Side-chain chemistry at an antibody interface with a phage VRR-NUC protein

A site that mixes hydrocarbon with charge poses a chemical problem: a binder must cover the nonpolar side chains without stranding the polar groups beside them away from water. The target here, a VRR-NUC domain-containing protein from an uncultured Caudovirales phage, presented such a surface where its leucine-rich C-terminal helix lay alongside strands and loops. The binder was an antibody Fv. All structures and binding effects described here came from computational prediction, not from measurement.

The target sequence was: MLESKIQTSCINHAKKNGWYCCKTIKVSVSGFPDLIMLKNGVCLFVEFKTIKGVQSELQKHQQKLLENQGFKYYLIRSLKEFKEIVLLL

The starting antibody was: VH: QVQLVQSGAEVRKPGASTKVSCKASGYTFTNSKIHWVRQAPGQGLEWMGIINPNIGETTYAQKLQGRVTMTRDTSTSTVYMELSSLRSEDTAVYYCARQNFSPRDLSVYFHYWGQGTLVTVSS VL: QSVLTQPSSVSGTPGQRVTISCSGSSSNIGGYGVNWYQQLPGTAPKLLIYGNNKRPSGVPDRFSGSKSGTSASLAISGLQSEDEADYYCAALDISRVGVVFGGGTKLTVL

This is the structural model for those sequences.
Amino acid sequence: MLESKIQTSCINHAKKNGWYCCKTIKVSVSGFPDLIMLKNGVCLFVEFKTIKGVQSELQKHQQKLLENQGFKYYLIRSLKEFKEIVLLL
Amino acid sequence: QVQLVQSGAEVRKPGASTKVSCKASGYTFTNSKIHWVRQAPGQGLEWMGIINPNIGETTYAQKLQGRVTMTRDTSTSTVYMELSSLRSEDTAVYYCARQNFSPRDLSVYFHYWGQGTLVTVSS
Amino acid sequence: QSVLTQPSSVSGTPGQRVTISCSGSSSNIGGYGVNWYQQLPGTAPKLLIYGNNKRPSGVPDRFSGSKSGTSASLAISGLQSEDEADYYCAALDISRVGVVFGGGTKLTVL
């Protein structure tokens, strides 16, 4: 399944569940995650990959920086995986 | 004032199914997720799964995948847990619990529990 | 085998301070808030601590929680005979996609 299809379906699901979703289009750093999700004081960062896709070194670096600031970062490879995580939160 | 009231104890034979109900009151039913947790005699707590009663979405513990189904009826503010292909090791007290969430700590916790339903599986 | 590791039993005498450890991993305690439950025989679990160290209304301040890295601890000071119970830690686990519990600790008050 194409990464863009995974992203679109996950965003639609998140919106249906009350999440404010902001796709990142232009940011000042390379490797920033694809999606910011906000709900009731929770902020999540989400990176989408195909099943075989891997994070770039820049993406790994950004993940570490965000986690060091106390935020959750999720690497999502399927709608099923995304739904399971969102349901818990 | 929040209350979760479960259906009564059951005795089942191996291979049968059981369906336990949990009726919620004292809050807006669709606003909080409901979890199921079981406890075999003399054993610890085991998480079974979660349902979002607003849209009916569920996730189940891997160990129980394929045998457990959680549903809800919003008109009666009731969730159901059905466990099929029962085995003797499924003998346990089954609890429903309402999710509370602490966003600052990303803590999912259970302040409100049902009274528990004993399901006994015996030949 | 429980996902979170607790001692099977601890004991103390009235007035003492006891601690119950809970060991996990980065997928659970390392990333998500730890909760503690007390269970008296024949009853549903009762929430003692949520969000690592927060007490719900009605829980005495002699119960306290802490977390460091992938480990958590419940402390009970001024131990009383009614504290004799089973104690469970719990947290979200993102790799198992659910809530995980410790195996439980039986506290005996001597």
């Amino acid at each position: 399944m194409l990464e863009s299809k995974i992203q679109t379906s996950c965003i639609n699901h998140a919106k249906k569940n009350g999440w404010y979703c902001c796709k990142t289009i232009k940011v000042s750093v390379s490797g920033f995650p694809d999606l910011i999700m906000l709900k009731n004081g929770v902020c999540l960062f989400v990176e989408f990959k195909t099943i075989k896709g891997v994070q770039s070194e820049l993406q790994k670096h950004q993940q570490k920086l965000l986690e060091n600031q106390g935020f959750k970062y999720y690497l999502i490879r399927s709608l099923k995986e995304f739904k399971e995580i969102v349901l818990l939160l | 004032q929040v209350q979760l009231v479960q259906s009564g104890a059951e005795v089942r034979k191996p291979g049968a199914s059981t369906k336990v109900s949990c009726k919620a009151s004292g809050y807006t039913f669709t606003n909080s997720k409901i979890h199921w947790v079981r406890q075999a005699p003399g054993q610890g707590l085991e998480w079974m799964g979660i349902i979002n009663p607003n849209i009916g979405e569920t996730t189940y513990a891997q160990k129980l995948q394929g045998r457990v189904t959680m549903t809800r009826d919003t008109s009666t503010s009731t969730v159901y847990m059905e466990l099929s292909s029962l085995r003797s090791e499924d003998t346990a007290v089954y609890y429903c619990a309402r999710q509370n969430f602490s966003p600052r700590d990303l803590s999912v916790y259970f302040h409100y529990w049902g009274q528990g339903t004993l399901v006994t599986v015996s030949s | 085998q429980s996902v979170l590791t607790q001692p099977s039993s601890v004991s103390g005498t009235p007035g003492q301070r006891v601690t119950i450890s809970c060991s996990g991993s980065s997928s659970n305690i390392g990333g998500y808030g730890v909760n503690w439950y007390q269970q008296l025989p024949g009853t549903a679990p009762k929430l003692l601590i949520y969000g690592n160290n927060k007490r719900p209304s009605g829980v005495p301040d002699r119960f306290s929680g802490s977390k460091s890295g992938t480990s958590a601890s419940l402390a009970i000071s001024g131990l009383q005979s009614e504290d004799e119970a089973d104690y469970y830690c719990a947290a979200l686990d993102i790799s198992r996609v659910g809530v995980v519990f410790g195996g439980g600790t039986k506290l005996t008050v001597l």

Residues were numbered sequentially along each chain, not by an antibody convention. Each design was built on, and compared with, the best obtained up to that point, called the working design.

Swapping heavy-chain phenylalanine 101 to tyrosine and light-chain glycine 31 to arginine yielded a far looser predicted binder. Phe101, in CDR-H3, had rested against target Val42 and Leu89, while the backbone of Gly31, in CDR-L1, hydrogen-bonded to target Lys72. The variant could not be placed reliably. A hydroxyl among hydrocarbons or a positive charge near the lysine might each have been costly.

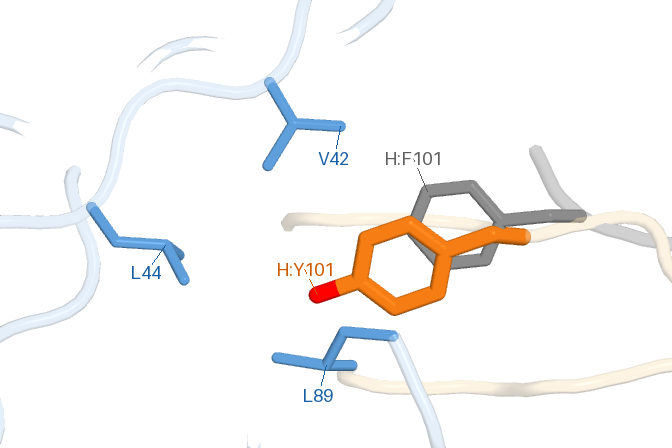
Heavy-chain phenylalanine 101 to tyrosine is shown with the old side chain gray, the new one orange, and target Val42, Leu44 and Leu89 blue. Each close-up shows one of several predicted models, with close polar atoms joined by dashes; some don't hold up in repeat predictions, and the text doesn't count them.

Predicted binding after swapping heavy-chain phenylalanine 101 to leucine, light-chain leucine 92 to glutamate and light-chain isoleucine 94 to proline was far worse than that of the working design. Leu101 only grazed target Val42 and Leu89. In CDR-L3, Pro94 kept target Ile85 but lost Tyr74, and Glu92 took over the contact with target Leu88. Heavy-chain Lys33 stopped packing against target Leu87, although other contacts formed nearby. Setting a carboxylate against leucine was a plausible penalty, but no swap was isolated.

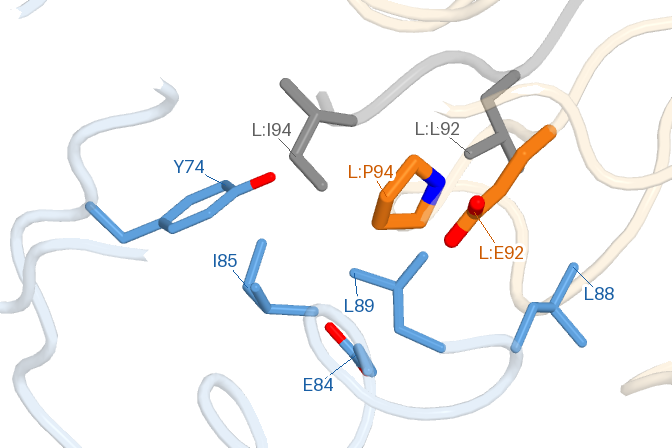
Light-chain leucine 92 to glutamate and isoleucine 94 to proline appear with target Tyr74, Ile85 and Leu88.

Incorporating heavy-chain lysine 33 to asparagine and light-chain leucine 92 to serine was predicted to reduce affinity sharply. Lys33, in CDR-H1, had lain against target Leu87 and hydrogen-bonded to its backbone, while Leu92 covered target Leu88. No dependable structure emerged, but these shorter, polar side chains seemed ill suited to reaching the helix end and shielding its leucines.

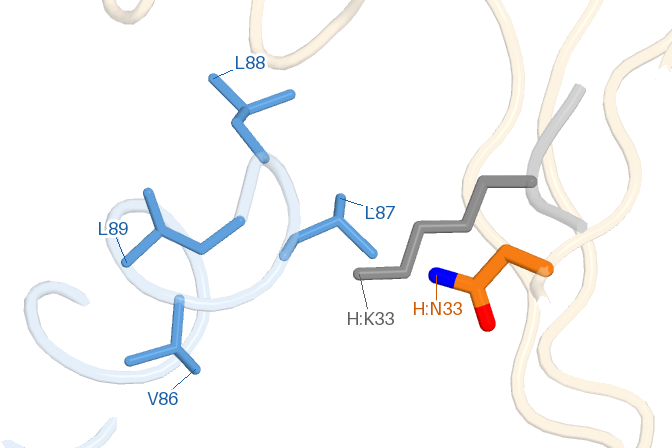
Heavy-chain lysine 33 to asparagine is drawn beside target Val86 through Leu89.

For this binder, swapping heavy-chain isoleucine 50 to lysine, light-chain tyrosine 32 to arginine and light-chain valine 97 to proline greatly hindered modelled binding. Ile50, in CDR-H2, had touched target Leu87 and Leu88; Tyr32, in CDR-L1, target Lys72 and Tyr74; and Val97, in CDR-L3, target Glu84 and Leu88. The new arrangement was uncertain, though positive charges facing leucines and a lysine were likely liabilities.

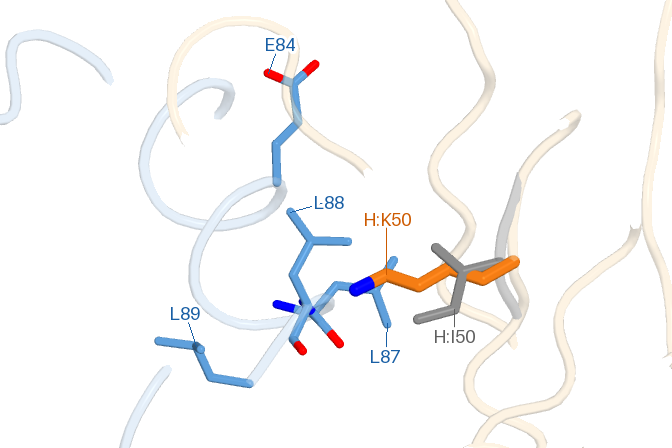
Heavy-chain isoleucine 50 to lysine is overlaid on the earlier design's pose near target Leu87 and Leu88.

For light-chain tyrosine 32 to valine alone, the model expected binding to fall steeply. The tyrosine had packed against target Lys72 and hydrogen-bonded to target Tyr74. Although the variant's position was unresolved, valine's short reach and lack of a hydroxyl suggested that it could fill neither role.

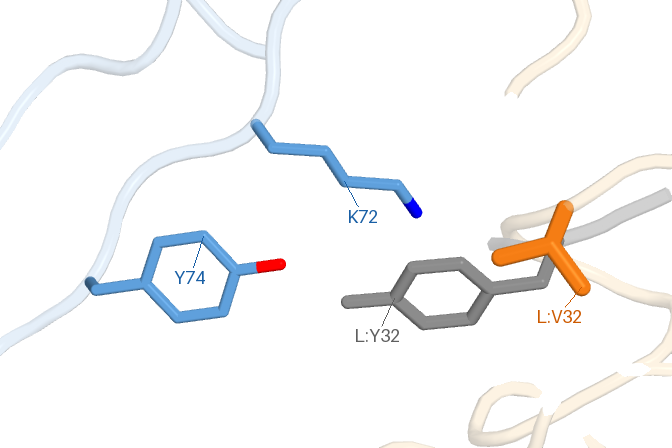
Light-chain tyrosine 32 to valine appears with target Lys72 and Tyr74.

Versus the working design, light-chain tyrosine 32 to leucine was predicted to bind far worse. Again no trustworthy complex resulted. A larger aliphatic group was thus no substitute either, implying that target Lys72 and Tyr74 favored the flat ring, its hydroxyl, or both.

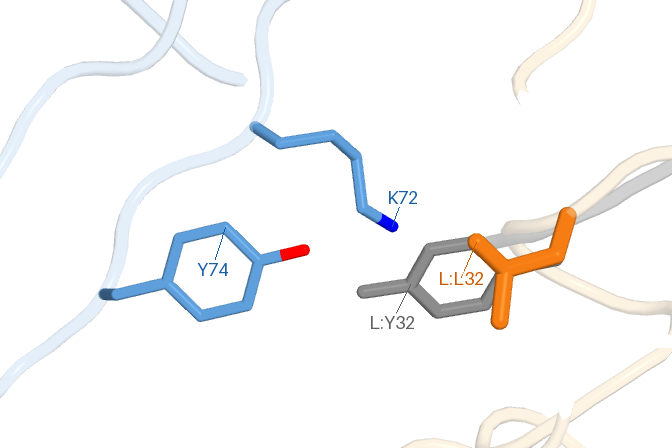
Light-chain tyrosine 32 to leucine is shown beside target Lys72 and Tyr74.

Swapping light-chain leucine 92 to phenylalanine yielded a much looser binder in the prediction. Leu92 had met target Leu88, whereas the ring's contacts could not be established. Because the swap preserved hydrophobicity, size or shape probably mattered here.

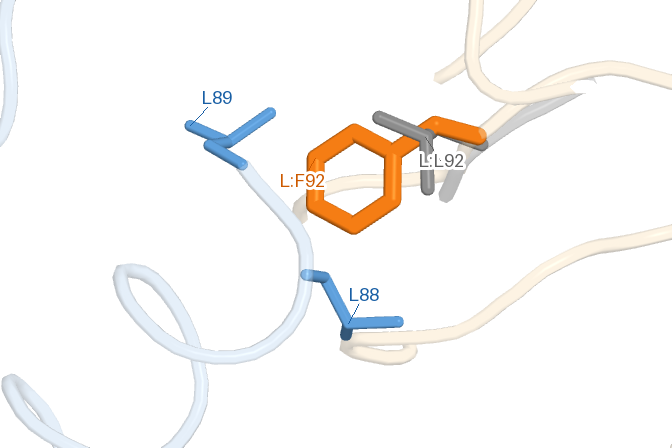
Light-chain leucine 92 to phenylalanine is drawn with target Leu88 and Leu89.

Computed binding after the light-chain swaps tyrosine 32 to lysine, leucine 92 to isoleucine and isoleucine 94 to valine was far poorer than that of the working design. The original residues had together spanned target Lys72, Tyr74, Ile85 and Leu88, and the variant had no well-defined placement. Losing Tyr32 could have sufficed, so the cost of the conservative swaps remained unknown.

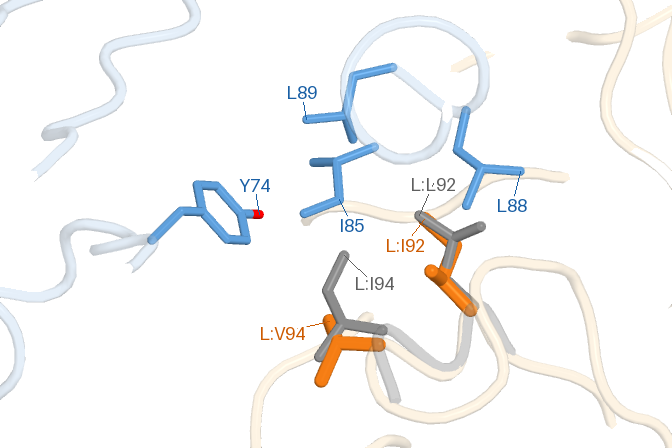
Light-chain leucine 92 to isoleucine and isoleucine 94 to valine are overlaid on the earlier design's pose near target Tyr74, Ile85 and Leu88.

Incorporating heavy-chain asparagine 52 to leucine, heavy-chain valine 108 to isoleucine and light-chain valine 97 to tyrosine was expected to reduce affinity. Position 52, in CDR-H2, traded a hydrogen bond with target Asn17 for packing against Leu87, and Ile108, in CDR-H3, firmed up a marginal contact with target Leu88. Tyr97 left that leucine to lie along target Glu81, Glu84 and Ile85, while heavy-chain Lys33 lost its packing against target Leu87. The new contacts apparently did not repay those surrendered.

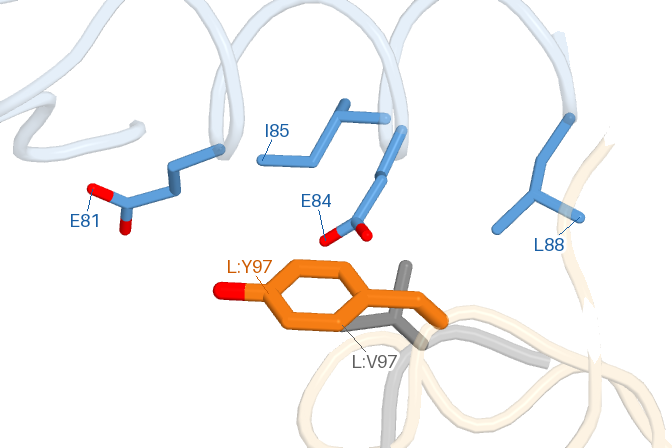
Light-chain valine 97 to tyrosine appears with target Glu81, Glu84, Ile85 and Leu88.

For this binder, combining heavy-chain phenylalanine 101 to tyrosine with light-chain tyrosine 32 to arginine and leucine 92 to isoleucine severely hindered predicted binding. The fate of the old contacts, including those with target Val42, Tyr74 and Leu88, could not be determined. Replacing Tyr32 with a cation beside target Lys72 was the best-supported suspect.

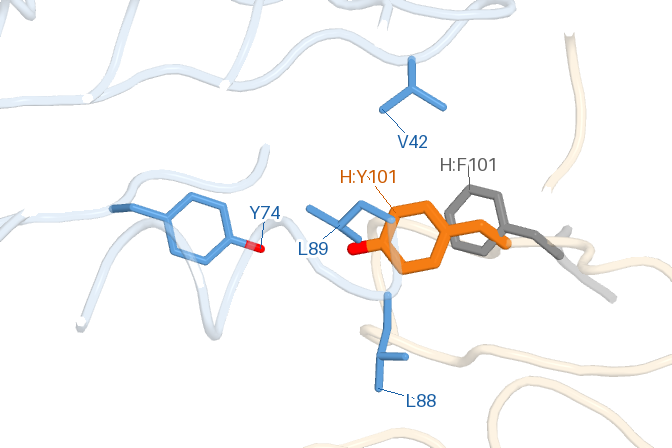
Heavy-chain phenylalanine 101 to tyrosine is shown with target Val42, Tyr74, Leu88 and Leu89.

For light-chain valine 97 to isoleucine, the model expected binding to hold about level. Ile97 retained target Glu84 but no longer packed against Leu88, suggesting some latitude at this position. The swap was not kept, and the starting antibody remained the working design.

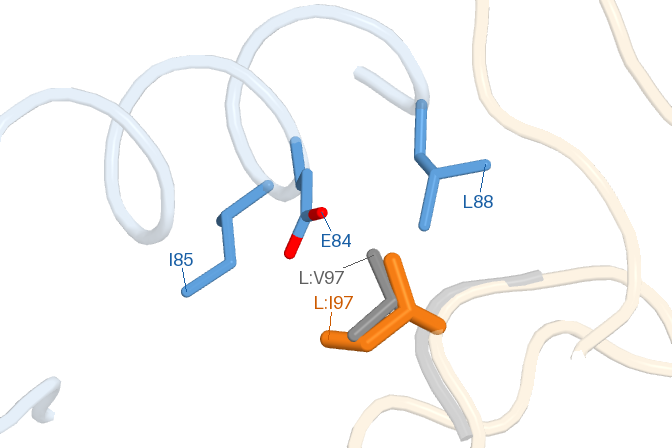
Light-chain valine 97 to isoleucine is drawn beside target Glu84, Ile85 and Leu88.

Versus the working design, heavy-chain leucine 106 to tyrosine was predicted to bind better. Leu106, in CDR-H3, had packed only against target Lys72. Tyrosine preserved that contact, reached target Val42 and hydrogen-bonded to the backbone of target Cys43. The gain probably came from a ring that covered nonpolar surface while carrying a hydroxyl to the strand's polar main chain. This swap was carried forward.

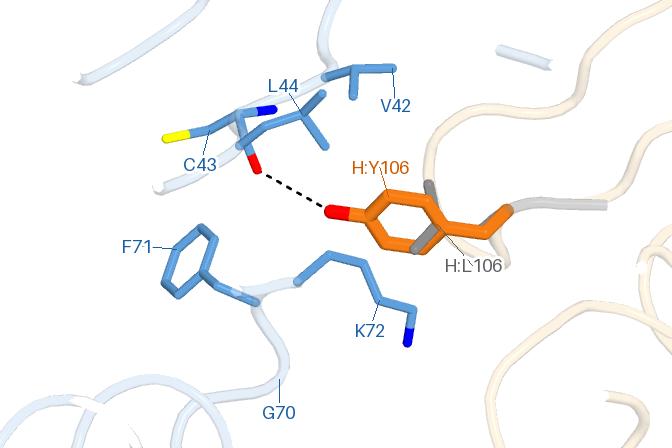
Heavy-chain leucine 106 to tyrosine appears with target Val42, Cys43, Phe71 and Lys72.

Swapping heavy-chain isoleucine 55 to phenylalanine, light-chain isoleucine 94 to methionine and light-chain valine 97 to proline yielded a tighter predicted binder. Ile55, in CDR-H2, had merely brushed target His13 and Asn17, whereas Phe55 lay against target Lys16. Met94 gave up target Tyr74, kept Ile85 and added Leu88 and Leu89, as suited a flexible nonpolar chain. Pro97 preserved valine's contacts. Elsewhere, heavy-chain Asn52 lost its hydrogen bond to target Asn17, and heavy-chain Glu57 its contact with target Lys83. Credit could not be apportioned, and all three swaps entered the working design.

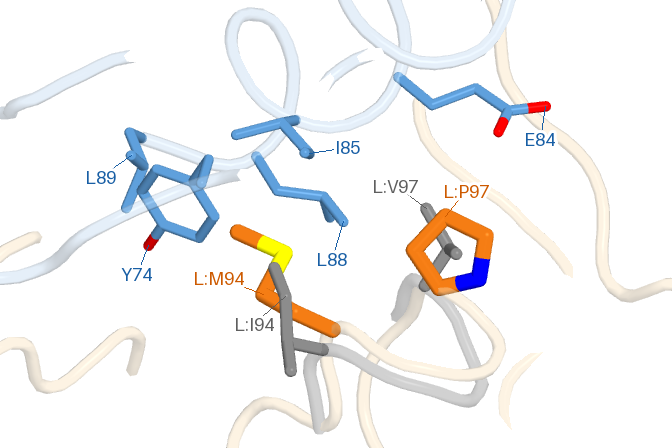
Light-chain isoleucine 94 to methionine and valine 97 to proline are shown with target Glu84, Ile85, Leu88 and Leu89.

Modelled binding after the heavy-chain swaps phenylalanine 101 to lysine and tyrosine 106 to glycine was far worse than that of the working design. Lys101 found no lasting contact in place of target Val42 and Leu89, and Gly106 lost target Lys72 and scarcely reached Val42. Heavy-chain Lys33 also lost a hydrogen bond to the backbone of target Leu89. Removing both rings presumably left the hydrophobic patch around Val42 uncovered.

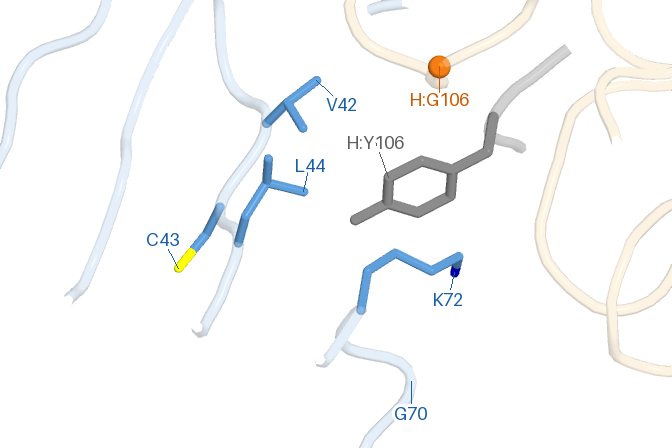
Heavy-chain tyrosine 106 to glycine is drawn with target Val42, Cys43 and Lys72.

Incorporating heavy-chain glutamate 57 to glutamine, heavy-chain threonine 59 to glutamate and light-chain leucine 92 to asparagine reduced computed affinity. In CDR-H2, Gln57 replaced glancing contacts with packing against target Leu87 and a hydrogen bond to the backbone of target Lys83. Heavy-chain Pro103 gained target Gly41 and Val42. However, Glu59 brought a like charge to target Glu84, where threonine had been neutral, and Asn92 exchanged packing against target Leu88 for a bond to its backbone. Repulsion, lost nonpolar cover or both may have outweighed the gains.

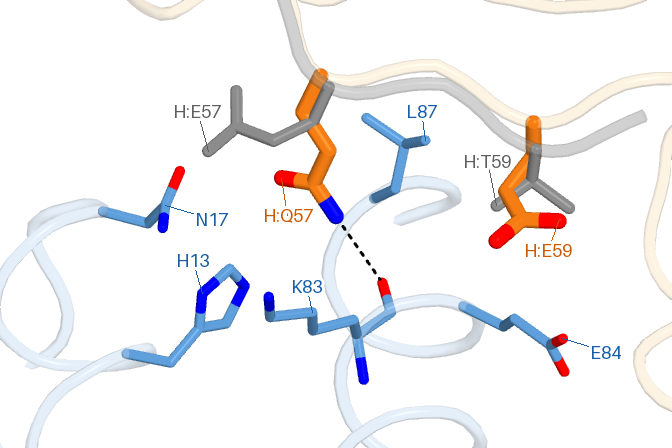
Heavy-chain glutamate 57 to glutamine and threonine 59 to glutamate appear with target Lys83, Glu84 and Leu87.

For this binder, the heavy-chain swaps isoleucine 50 to phenylalanine and phenylalanine 55 to leucine were predicted to hinder binding greatly. Phe50 retained target Leu88 but lost Leu87, while Leu55 still met target Lys16. Heavy-chain Lys33 lost its bond to the target Leu89 backbone, and light-chain Pro97 parted from target Leu88. These wider losses suggested that the bulky ring at position 50 disturbed the helix's fit, although it was not tested alone.

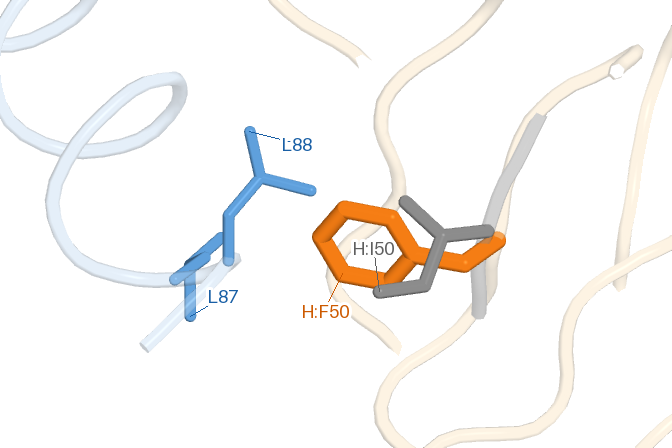
Heavy-chain isoleucine 50 to phenylalanine is shown beside target Leu87 and Leu88.

For heavy-chain asparagine 52 to glycine with heavy-chain phenylalanine 101 to leucine, the model expected binding to rise. Asn52 had become peripheral, and Gly52 likewise only skimmed target Leu87. Leu101 maintained the packing against target Val42 and Leu89, while heavy-chain Glu57 settled against target Leu87 and heavy-chain Pro103 against target Gly41 and Val42. Smaller side chains may have let the loops approach more closely. Leu101 had earlier made poor contact in different company, so its fit seemed to depend on context. Both swaps were kept.

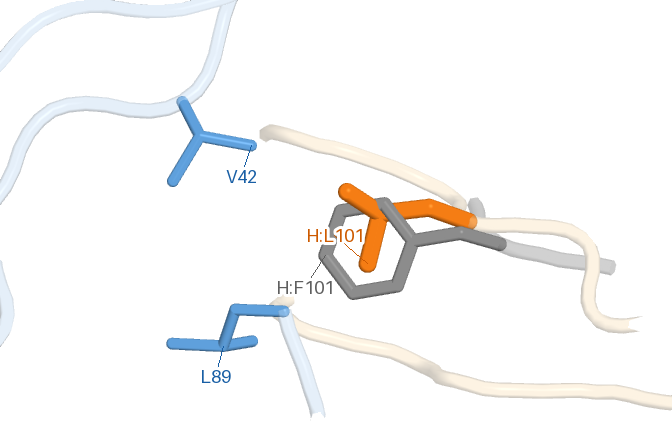
Heavy-chain phenylalanine 101 to leucine is drawn with target Val42 and Leu89.

This design was the best overall, predicted to bind far better than the start through a confidently modelled interface. It carried heavy-chain Gly52, Phe55, Leu101 and Tyr106 with light-chain Met94 and Pro97.

Its sequence was: VH: QVQLVQSGAEVRKPGASTKVSCKASGYTFTNSKIHWVRQAPGQGLEWMGIIGPNFGETTYAQKLQGRVTMTRDTSTSTVYMELSSLRSEDTAVYYCARQNLSPRDYSVYFHYWGQGTLVTVSS VL: QSVLTQPSSVSGTPGQRVTISCSGSSSNIGGYGVNWYQQLPGTAPKLLIYGNNKRPSGVPDRFSGSKSGTSASLAISGLQSEDEADYYCAALDMSRPGVVFGGGTKLTVL

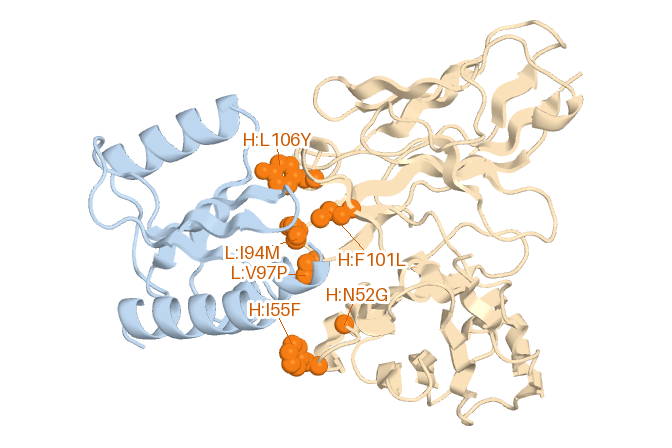
The whole final complex shows the target in pale blue, the binder in pale orange and the side chains differing from the start as orange spheres.

Taken together, the predictions favored aliphatic cover for the target's C-terminal Ile85, Leu87, Leu88 and Leu89, supplied by heavy-chain Ile50 and light-chain Leu92, Met94 and Pro97. Heavy-chain Lys33 complemented this with hydrogen bonds to the backbone of target Val86, Leu87 and Leu89. Around target Val42, they favored nonpolar residues at heavy-chain 101 and 103. Target Lys72 was best flanked by tyrosines, with light-chain Tyr32 bonding to target Tyr74 and heavy-chain Tyr106 to the backbone of target Cys43 and Lys72. Single swaps supported these tyrosines and light-chain Leu92, whereas heavy-chain Gly52 and Phe55, like the other retained swaps, were favored only in combination. The predictions argued against replacing light-chain Tyr32 or putting a ring at light-chain 92 and, less directly, against bulk at heavy-chain 50, charged or polar groups facing the leucines, and an acid beside target Glu84.